A nanobody that binds this site on a DUF427 domain-containing protein has to solve a mixed chemical problem. The surface is largely loop, with some helix and strand, and it places phenylalanines and leucines close to charged side chains and exposed backbone. Covering the nonpolar groups releases water, but any polar group covered along with them needs a new partner.

The target sequence is: MKASWNGVVVAESDDTVLVEGNHYFPESALKREYFTFSNHKTMCPWKGQATYLSLLINGELNADAAWTYVDPKPEAEQIRGRVAFWKGVKVTE

The starting nanobody sequence is: QLQLVESGGGLVQAGGSMRLSCAASRNFNFPDSGWHRQAPGKQRELVAKIGPLGISYADSVKGRFTISRDNTKNTVYLQMNSLKVEDTAVYYCAAFDGSERKEYWGQGTQVTVSS

The two are predicted to dock like this:
Amino acid sequence: MKASWNGVVVAESDDTVLVEGNHYFPESALKREYFTFSNHKTMCPWKGQATYLSLLINGELNADAAWTYVDPKPEAEQIRGRVAFWKGVKVTE
Amino acid sequence: QLQLVESGGGLVQAGGSMRLSCAASRNFNFPDSGWHRQAPGKQRELVAKIGPLGISYADSVKGRFTISRDNTKNTVYLQMNSLKVEDTAVYYCAAFDGSERKEYWGQGTQVTVSS
């Protein structure tokens, strides 16, 4: 699987977990140089609190383009610390 | 408004070392900052970054350059060792303020590596 935005691959792995239609990449598969801090957080009733990351590529910001559950509820243990993408990030094989 | 000022550049012989500093104009925690460089006629490239996923380096500088920060001094550093002529460039620091969703840039400092 590859995650791409603005023509740039930001994550690539053969080891993703698919949950609710989102591919969750291992943290080790992320190209760290493209990620910036986000203060955004959301709550999922069964997964727990999601924290967000933004993408900054060639001076262009995609705010809150990725999320992770660093301390998920028990039903979501399989995605602990993995990262999923939205907001125009293309996930392809 | 945050301003970043680079210092520490200059002339150095190949194989030498140099430390760049990037100081913020106000009290500012640098959780997301980095160093870029631009050689004459080249595009600006990322050299080193501190970000939410840790520290990253360009392949061309791995093992030779070290980024660090001292939040008590509002300063980010780039320690450059084993310098090569191809490291000659203007070096810029950048920092990202997540609350403003804005990237700030310094004016740059020249590093020249002579053979």

Residues are numbered sequentially along each chain, not by an antibody scheme. All structures and binding effects described here come from computation, and none has been measured.

In the starting model, the binder's CDR1 lies against target Thr36 and Phe37. CDR2 covers residues from target Glu27 to Phe37, and CDR3 reaches across to target Leu56, Leu61, Ala63 and Asp64. Each trial makes one substitution in the current lead, the best design so far, and is judged against it. At first, the starting design holds that place.

The first trial changes proline 52 to methionine in CDR2 and is predicted to impair binding severely. Binder Pro52 rests against target Phe35, Thr36, Phe37 and Leu53, a mostly nonpolar patch. With methionine, the model cannot place the nanobody reliably, so there are no new contacts to interpret. Proline is compact and restricts its own backbone, and a longer, flexible side chain probably sacrifices both the fit and the loop shape.

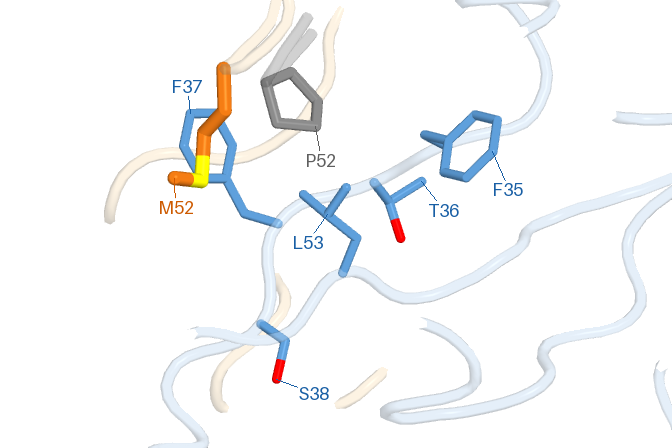
Proline 52 to methionine is overlaid on the lead's pose, with the old side chain gray, the new one orange, and target residues including Phe35, Thr36, Phe37 and Leu53 blue. Each close-up shows one of several predicted models, with close polar atoms joined by dashes; the description keeps to bonds found in a majority of the models.

Changing proline 31 to isoleucine in CDR1 is computed to be strongly unfavorable. The proline lies against target Phe37, whereas the variant has no dependable bound arrangement. Isoleucine could in principle pack against an aromatic ring, so hydrophobicity alone seems insufficient here. Its branched bulk may suit this part of the loop poorly.

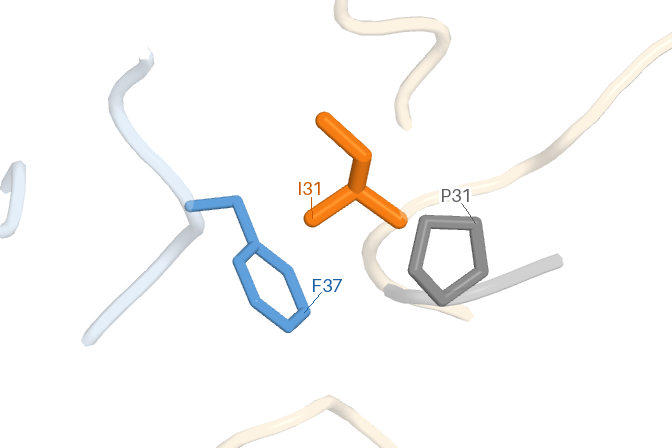
Proline 31 to isoleucine is superimposed on the lead's pose beside target Phe37.

With serine 56 to lysine in CDR2, the nanobody is much less likely to bind, by the model. The serine only grazes target Arg32 and Glu33, and no convincing complex emerges with lysine. A positive charge might seem a good partner for the glutamate, but it would also lie near the arginine. Repulsion or the length of the side chain could be responsible.

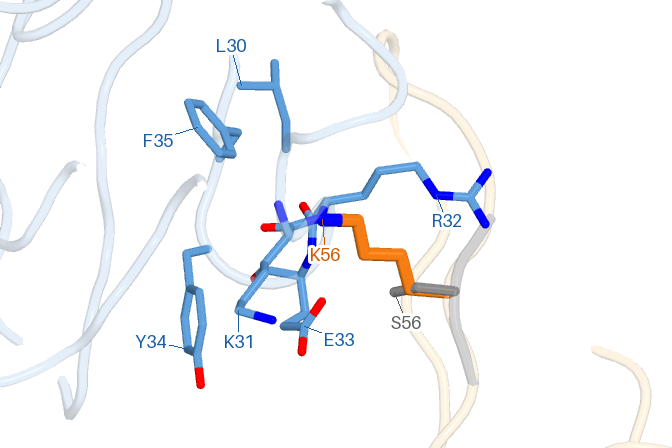
Serine 56 to lysine is placed on the lead's pose, with the target segment from Leu30 to Phe35.

The next trial, arginine 101 to glutamate in CDR3, has a negative predicted effect. Binder Arg101 contacts target Leu61 and Ala63 and forms a salt bridge with target Asp64. The variant's position on the target is uncertain. Reversing the charge would replace an attractive pair with neighboring acids, a plausible cost in this lead.

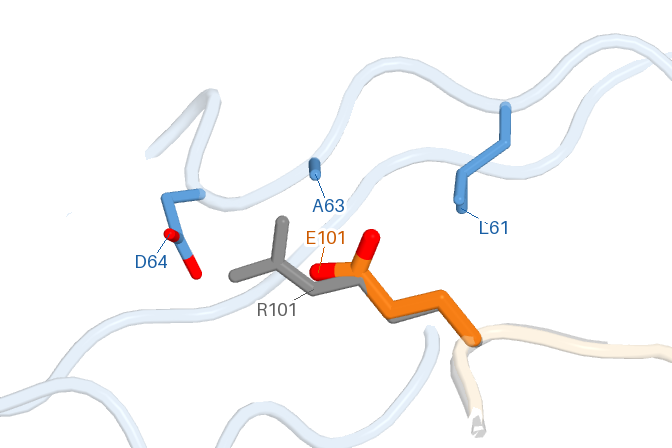
Arginine 101 to glutamate is shown with target Leu61, Ala63 and Asp64.

Substituting leucine 53 to tyrosine in CDR2 is predicted to impair binding greatly. The binder's leucine nestles among target Glu27, Leu30, Arg32 and Phe35, where the carbon portions of charged side chains can contribute to a nonpolar surface. The tyrosine variant yields no trustworthy placement. Its rigid ring and hydroxyl may be too long or too polar for the space that leucine fills.

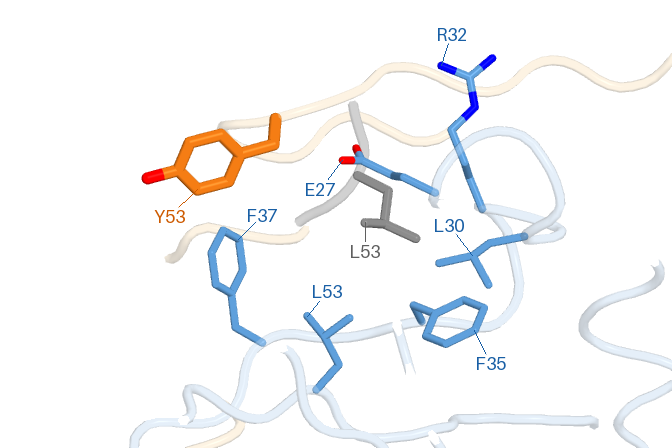
Binder leucine 53 to tyrosine is overlaid on the lead's pose near target Glu27, Leu30, Arg32 and Phe35.

For serine 56 to aspartate, the predicted effect is strongly negative. Serine's glancing contact with target Arg32 and Glu33 gives way to a complex the model cannot define. Both a positive and a negative side chain have now fared badly here. One reading is that, beside a pair of opposite target charges, either sign meets a repelling neighbor and pays to shed its water.

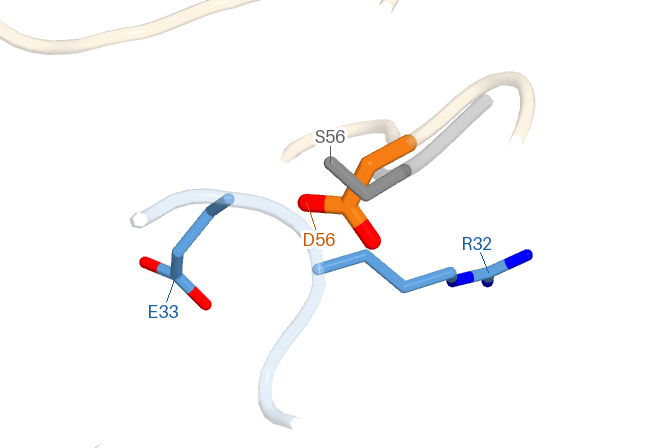
Serine 56 to aspartate appears beside target Arg32 and Glu33.

Changing serine 56 to valine is computed to be favorable. Where serine made only marginal contact, valine packs against target Arg32. A small, uncharged side chain can plausibly use the arginine's nonpolar stem without the electrostatic costs of lysine or aspartate. A charged target residue therefore need not call for a charged partner. The Val56 variant becomes the current lead.

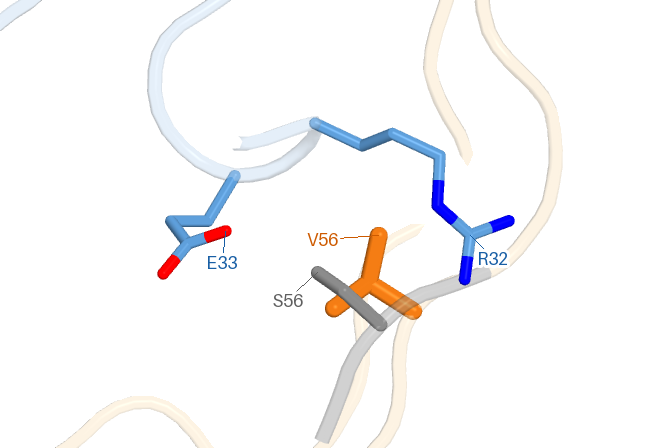
Serine 56 to valine is drawn with target Arg32 and Glu33.

Lysine 49 to histidine, in CDR2, makes the design far less likely to bind, by the model. Binder Lys49 donates hydrogen bonds to the backbone of target Glu33 and Phe35, while the histidine variant finds no reliable docking arrangement. Lysine carries its charge on a long, flexible arm suited to reaching carbonyl oxygens. Histidine is shorter and mostly neutral, and probably cannot take that role.

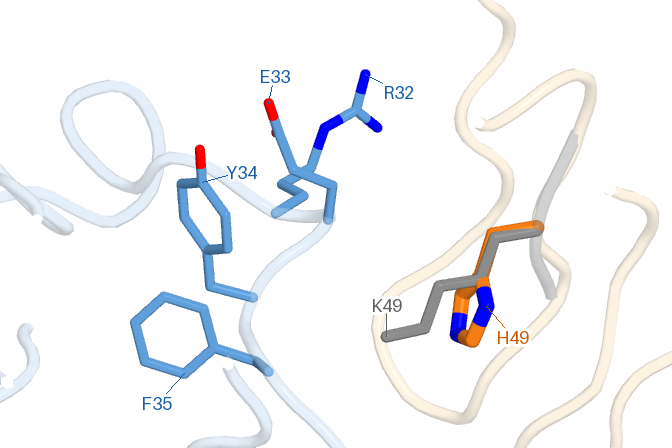
Lysine 49 to histidine is set on the lead's pose alongside target Arg32, Glu33, Tyr34 and Phe35.

In CDR3, phenylalanine 96 to leucine leaves predicted binding about the same. The phenylalanine touches target Thr36 and Leu61. Leucine keeps only the threonine contact, and a hydrogen bond from binder Asp32 to target Thr36 also disappears. These losses seem to cost little, suggesting that a smaller nonpolar group can serve here. With no gain, the current lead keeps Phe96.

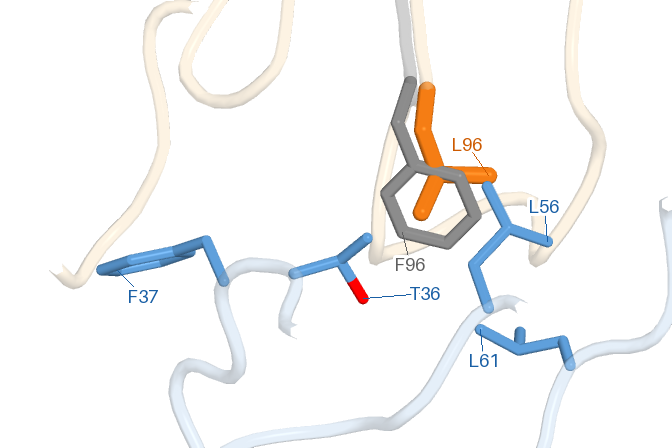
Phenylalanine 96 to leucine is shown among target Thr36, Phe37, Leu56 and Leu61.

The substitution of aspartate 32 to leucine in CDR1 is computed to be highly unfavorable. Binder Asp32 sits against target Thr36 and Phe37, hydrogen bonding to the threonine and to the backbone of the phenylalanine. No credible complex is obtained with leucine. Although similar in shape, its side chain cannot accept a hydrogen bond, so it would likely leave a target backbone amide covered and unpaired.

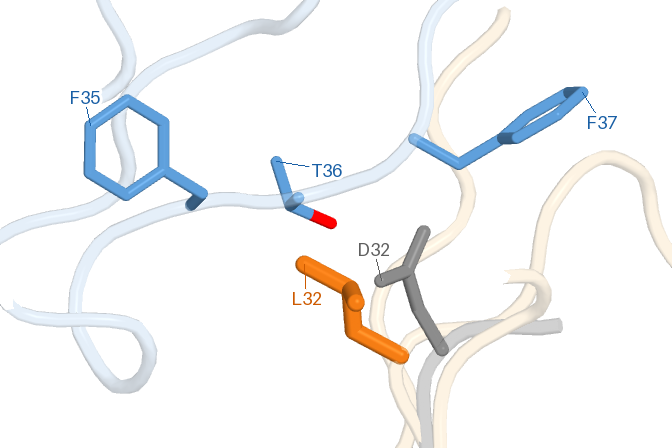
Binder aspartate 32 to leucine is overlaid on the lead's pose with target Phe35, Thr36 and Phe37.

Proline 52 to tyrosine has a large negative predicted effect. The proline's contacts with target Phe35, Thr36, Phe37 and Leu53 have no dependable counterpart, because the variant's placement is unresolved. Nearby phenylalanines do not guarantee useful aromatic stacking. Taken with methionine, this result suggests that the position needs proline's small size, its backbone constraint, or both.

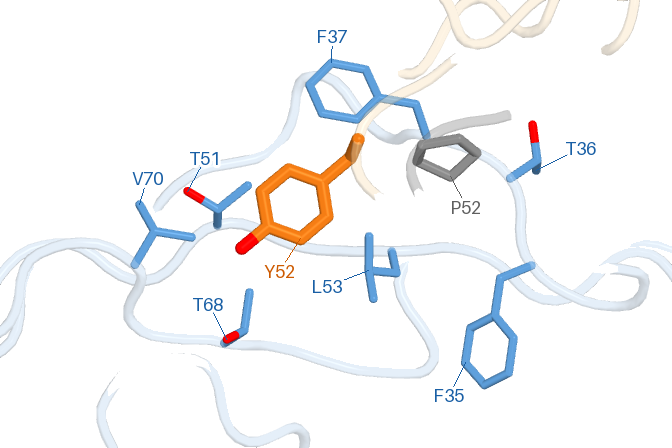
Proline 52 to tyrosine appears with target residues including Phe35, Thr36, Phe37 and Leu53.

Changing proline 31 to aspartate is predicted to improve binding. In the current lead the proline only brushes target Phe37, and aspartate does the same. Meanwhile, binder Lys49 loses its hydrogen bonds to the backbone of target Glu33 and Phe35. The contacts do not explain the gain, although a small polar residue may suit this edge of the interface. Asp31 is carried forward with Val56.

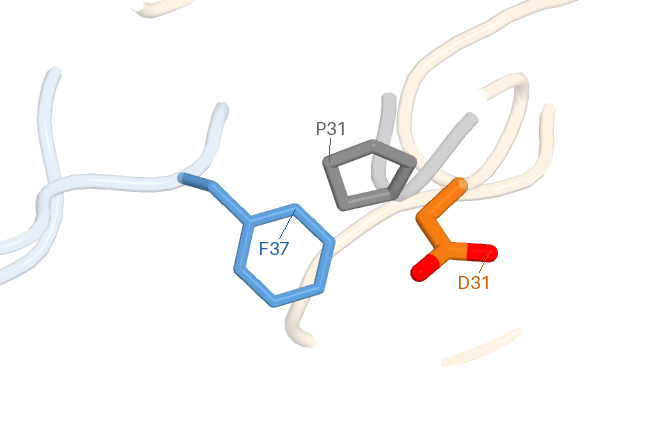
Proline 31 to aspartate is drawn next to target Phe37.

Taking aspartate 31 to tryptophan leaves the nanobody much less likely to bind, by the model. Aspartate has just a light contact with target Phe37, and the tryptophan variant cannot be positioned with confidence. As with isoleucine, adding nonpolar bulk here seems to disturb the loop or its approach to the target.

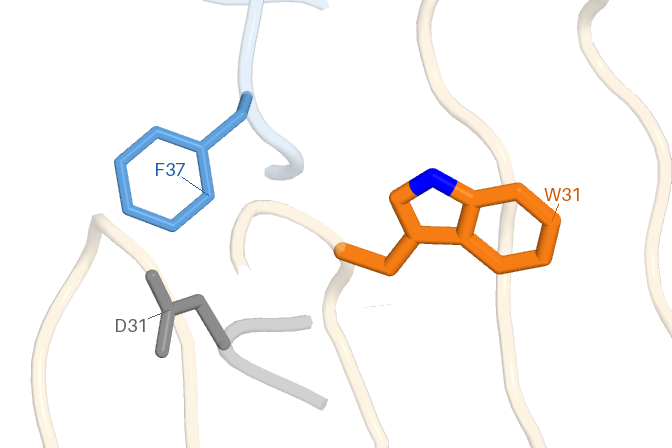
Aspartate 31 to tryptophan is superimposed on the lead's pose near target Phe37.

Arginine 101 to glutamate, now tried in the lead carrying Asp31 and Val56, is computed to be roughly neutral. Glutamate retains the contact with target Leu61 but loses the salt bridge to target Asp64, while binder Lys49 regains its hydrogen bond to the backbone of target Phe35. The same substitution was unfavorable earlier, so its effect depends on the surrounding sequence. Perhaps the rest of the interface now holds well enough to absorb the loss. The current lead retains Arg101.

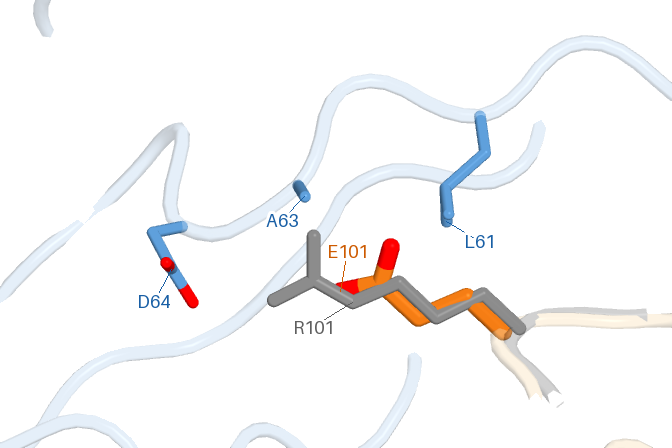
Arginine 101 to glutamate is viewed alongside target Leu61, Ala63 and Asp64.

In CDR2, glycine 51 to leucine is predicted to impair binding sharply. The glycine makes minimal contact with target Phe37, and the model gives no reliable complex for leucine. Sparse contact need not mean spare room. Glycine permits backbone angles that other residues resist, and a side chain here could displace the neighboring binder Pro52 and Leu53.

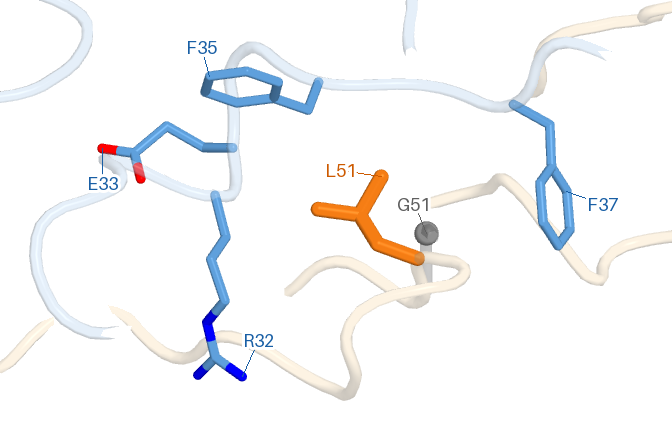
Glycine 51 to leucine is placed on the lead's pose with target Arg32, Glu33, Phe35 and Phe37.

For glycine 98 to proline in CDR3, the predicted effect is positive. Glycine has no consistent contact with the target, whereas proline lies against target Phe37 and Asn39. Elsewhere, binder Lys49 gains a hydrogen bond to the backbone of target Phe35, and binder Arg101 picks up contact with target Ala63. The ring adds nonpolar surface and may also steady the loop in a suitable shape. Pro98 joins the current lead.

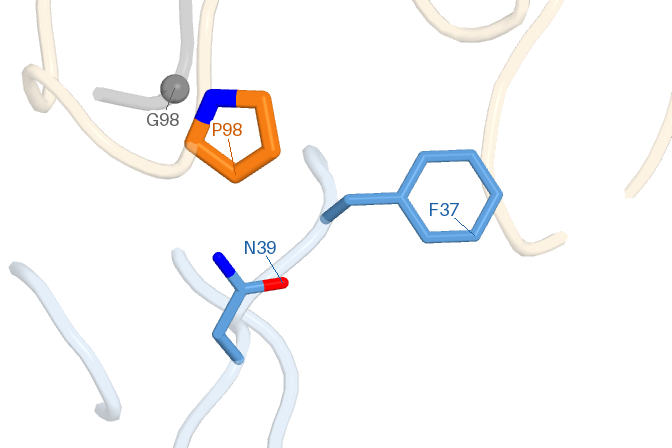
Glycine 98 to proline is shown with target Phe37 and Asn39.

Changing glycine 51 to tyrosine is computed to be very unfavorable. Glycine again just skims target Phe37, and the variant lacks a well-defined bound position. An aliphatic and an aromatic replacement have now given similar results, supporting the inference that this part of CDR2 needs glycine's small size or backbone freedom.

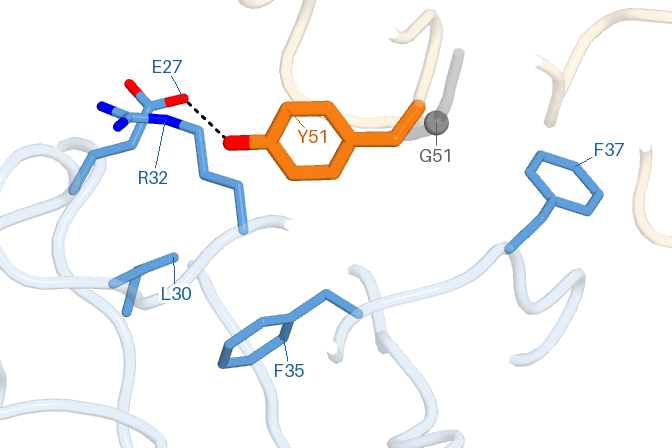
Glycine 51 to tyrosine is drawn with target Glu27, Leu30, Arg32, Phe35 and Phe37.

The best design of the series combines proline 31 to aspartate, serine 56 to valine and glycine 98 to proline. It is far more likely to bind than the starting design, by the model, and its interface is predicted with confidence.

Its sequence is: QLQLVESGGGLVQAGGSMRLSCAASRNFNFDDSGWHRQAPGKQRELVAKIGPLGIVYADSVKGRFTISRDNTKNTVYLQMNSLKVEDTAVYYCAAFDPSERKEYWGQGTQVTVSS

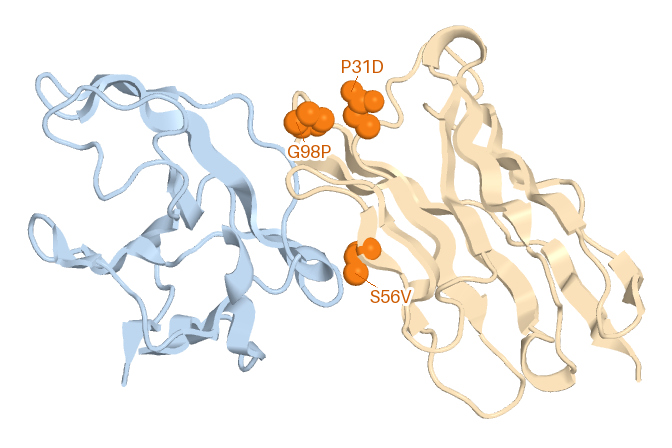
The whole final complex shows the target in pale blue and the binder in pale orange, with side chains that differ from the start as orange spheres.

The predictions favor a binder that fits closely around target Phe35, Thr36 and Phe37 while pairing with the exposed backbone there. On the binder, that means a hydrogen bond acceptor at Asp32 for the backbone of target Phe37, and a long donor at Lys49 for the backbone of target Phe35, although the latter bond comes and goes among the models. CDR2 does best with glycine at 51, compact proline at 52 and aliphatic leucine at 53. Beside the backbone hydrogen bond from binder Ile55 to target Arg32, a small nonpolar valine is preferred at binder position 56.

In CDR3, the predictions favor Pro98 against target Phe37 and Asn39, with the adjacent binder Ser99 hydrogen bonding to that asparagine in the final model. Binder position 96 accepts either phenylalanine or leucine. Arginine is the safer choice at 101, though its salt bridge to target Asp64 appears dispensable in one background, and aspartate is the best residue tried at binder position 31. The changes to avoid, by the model, are nonpolar bulk at 31, larger side chains at 51 through 53, a charge of either sign at 56, and replacements at 32 or 49 that cannot hydrogen bond to the target's backbone.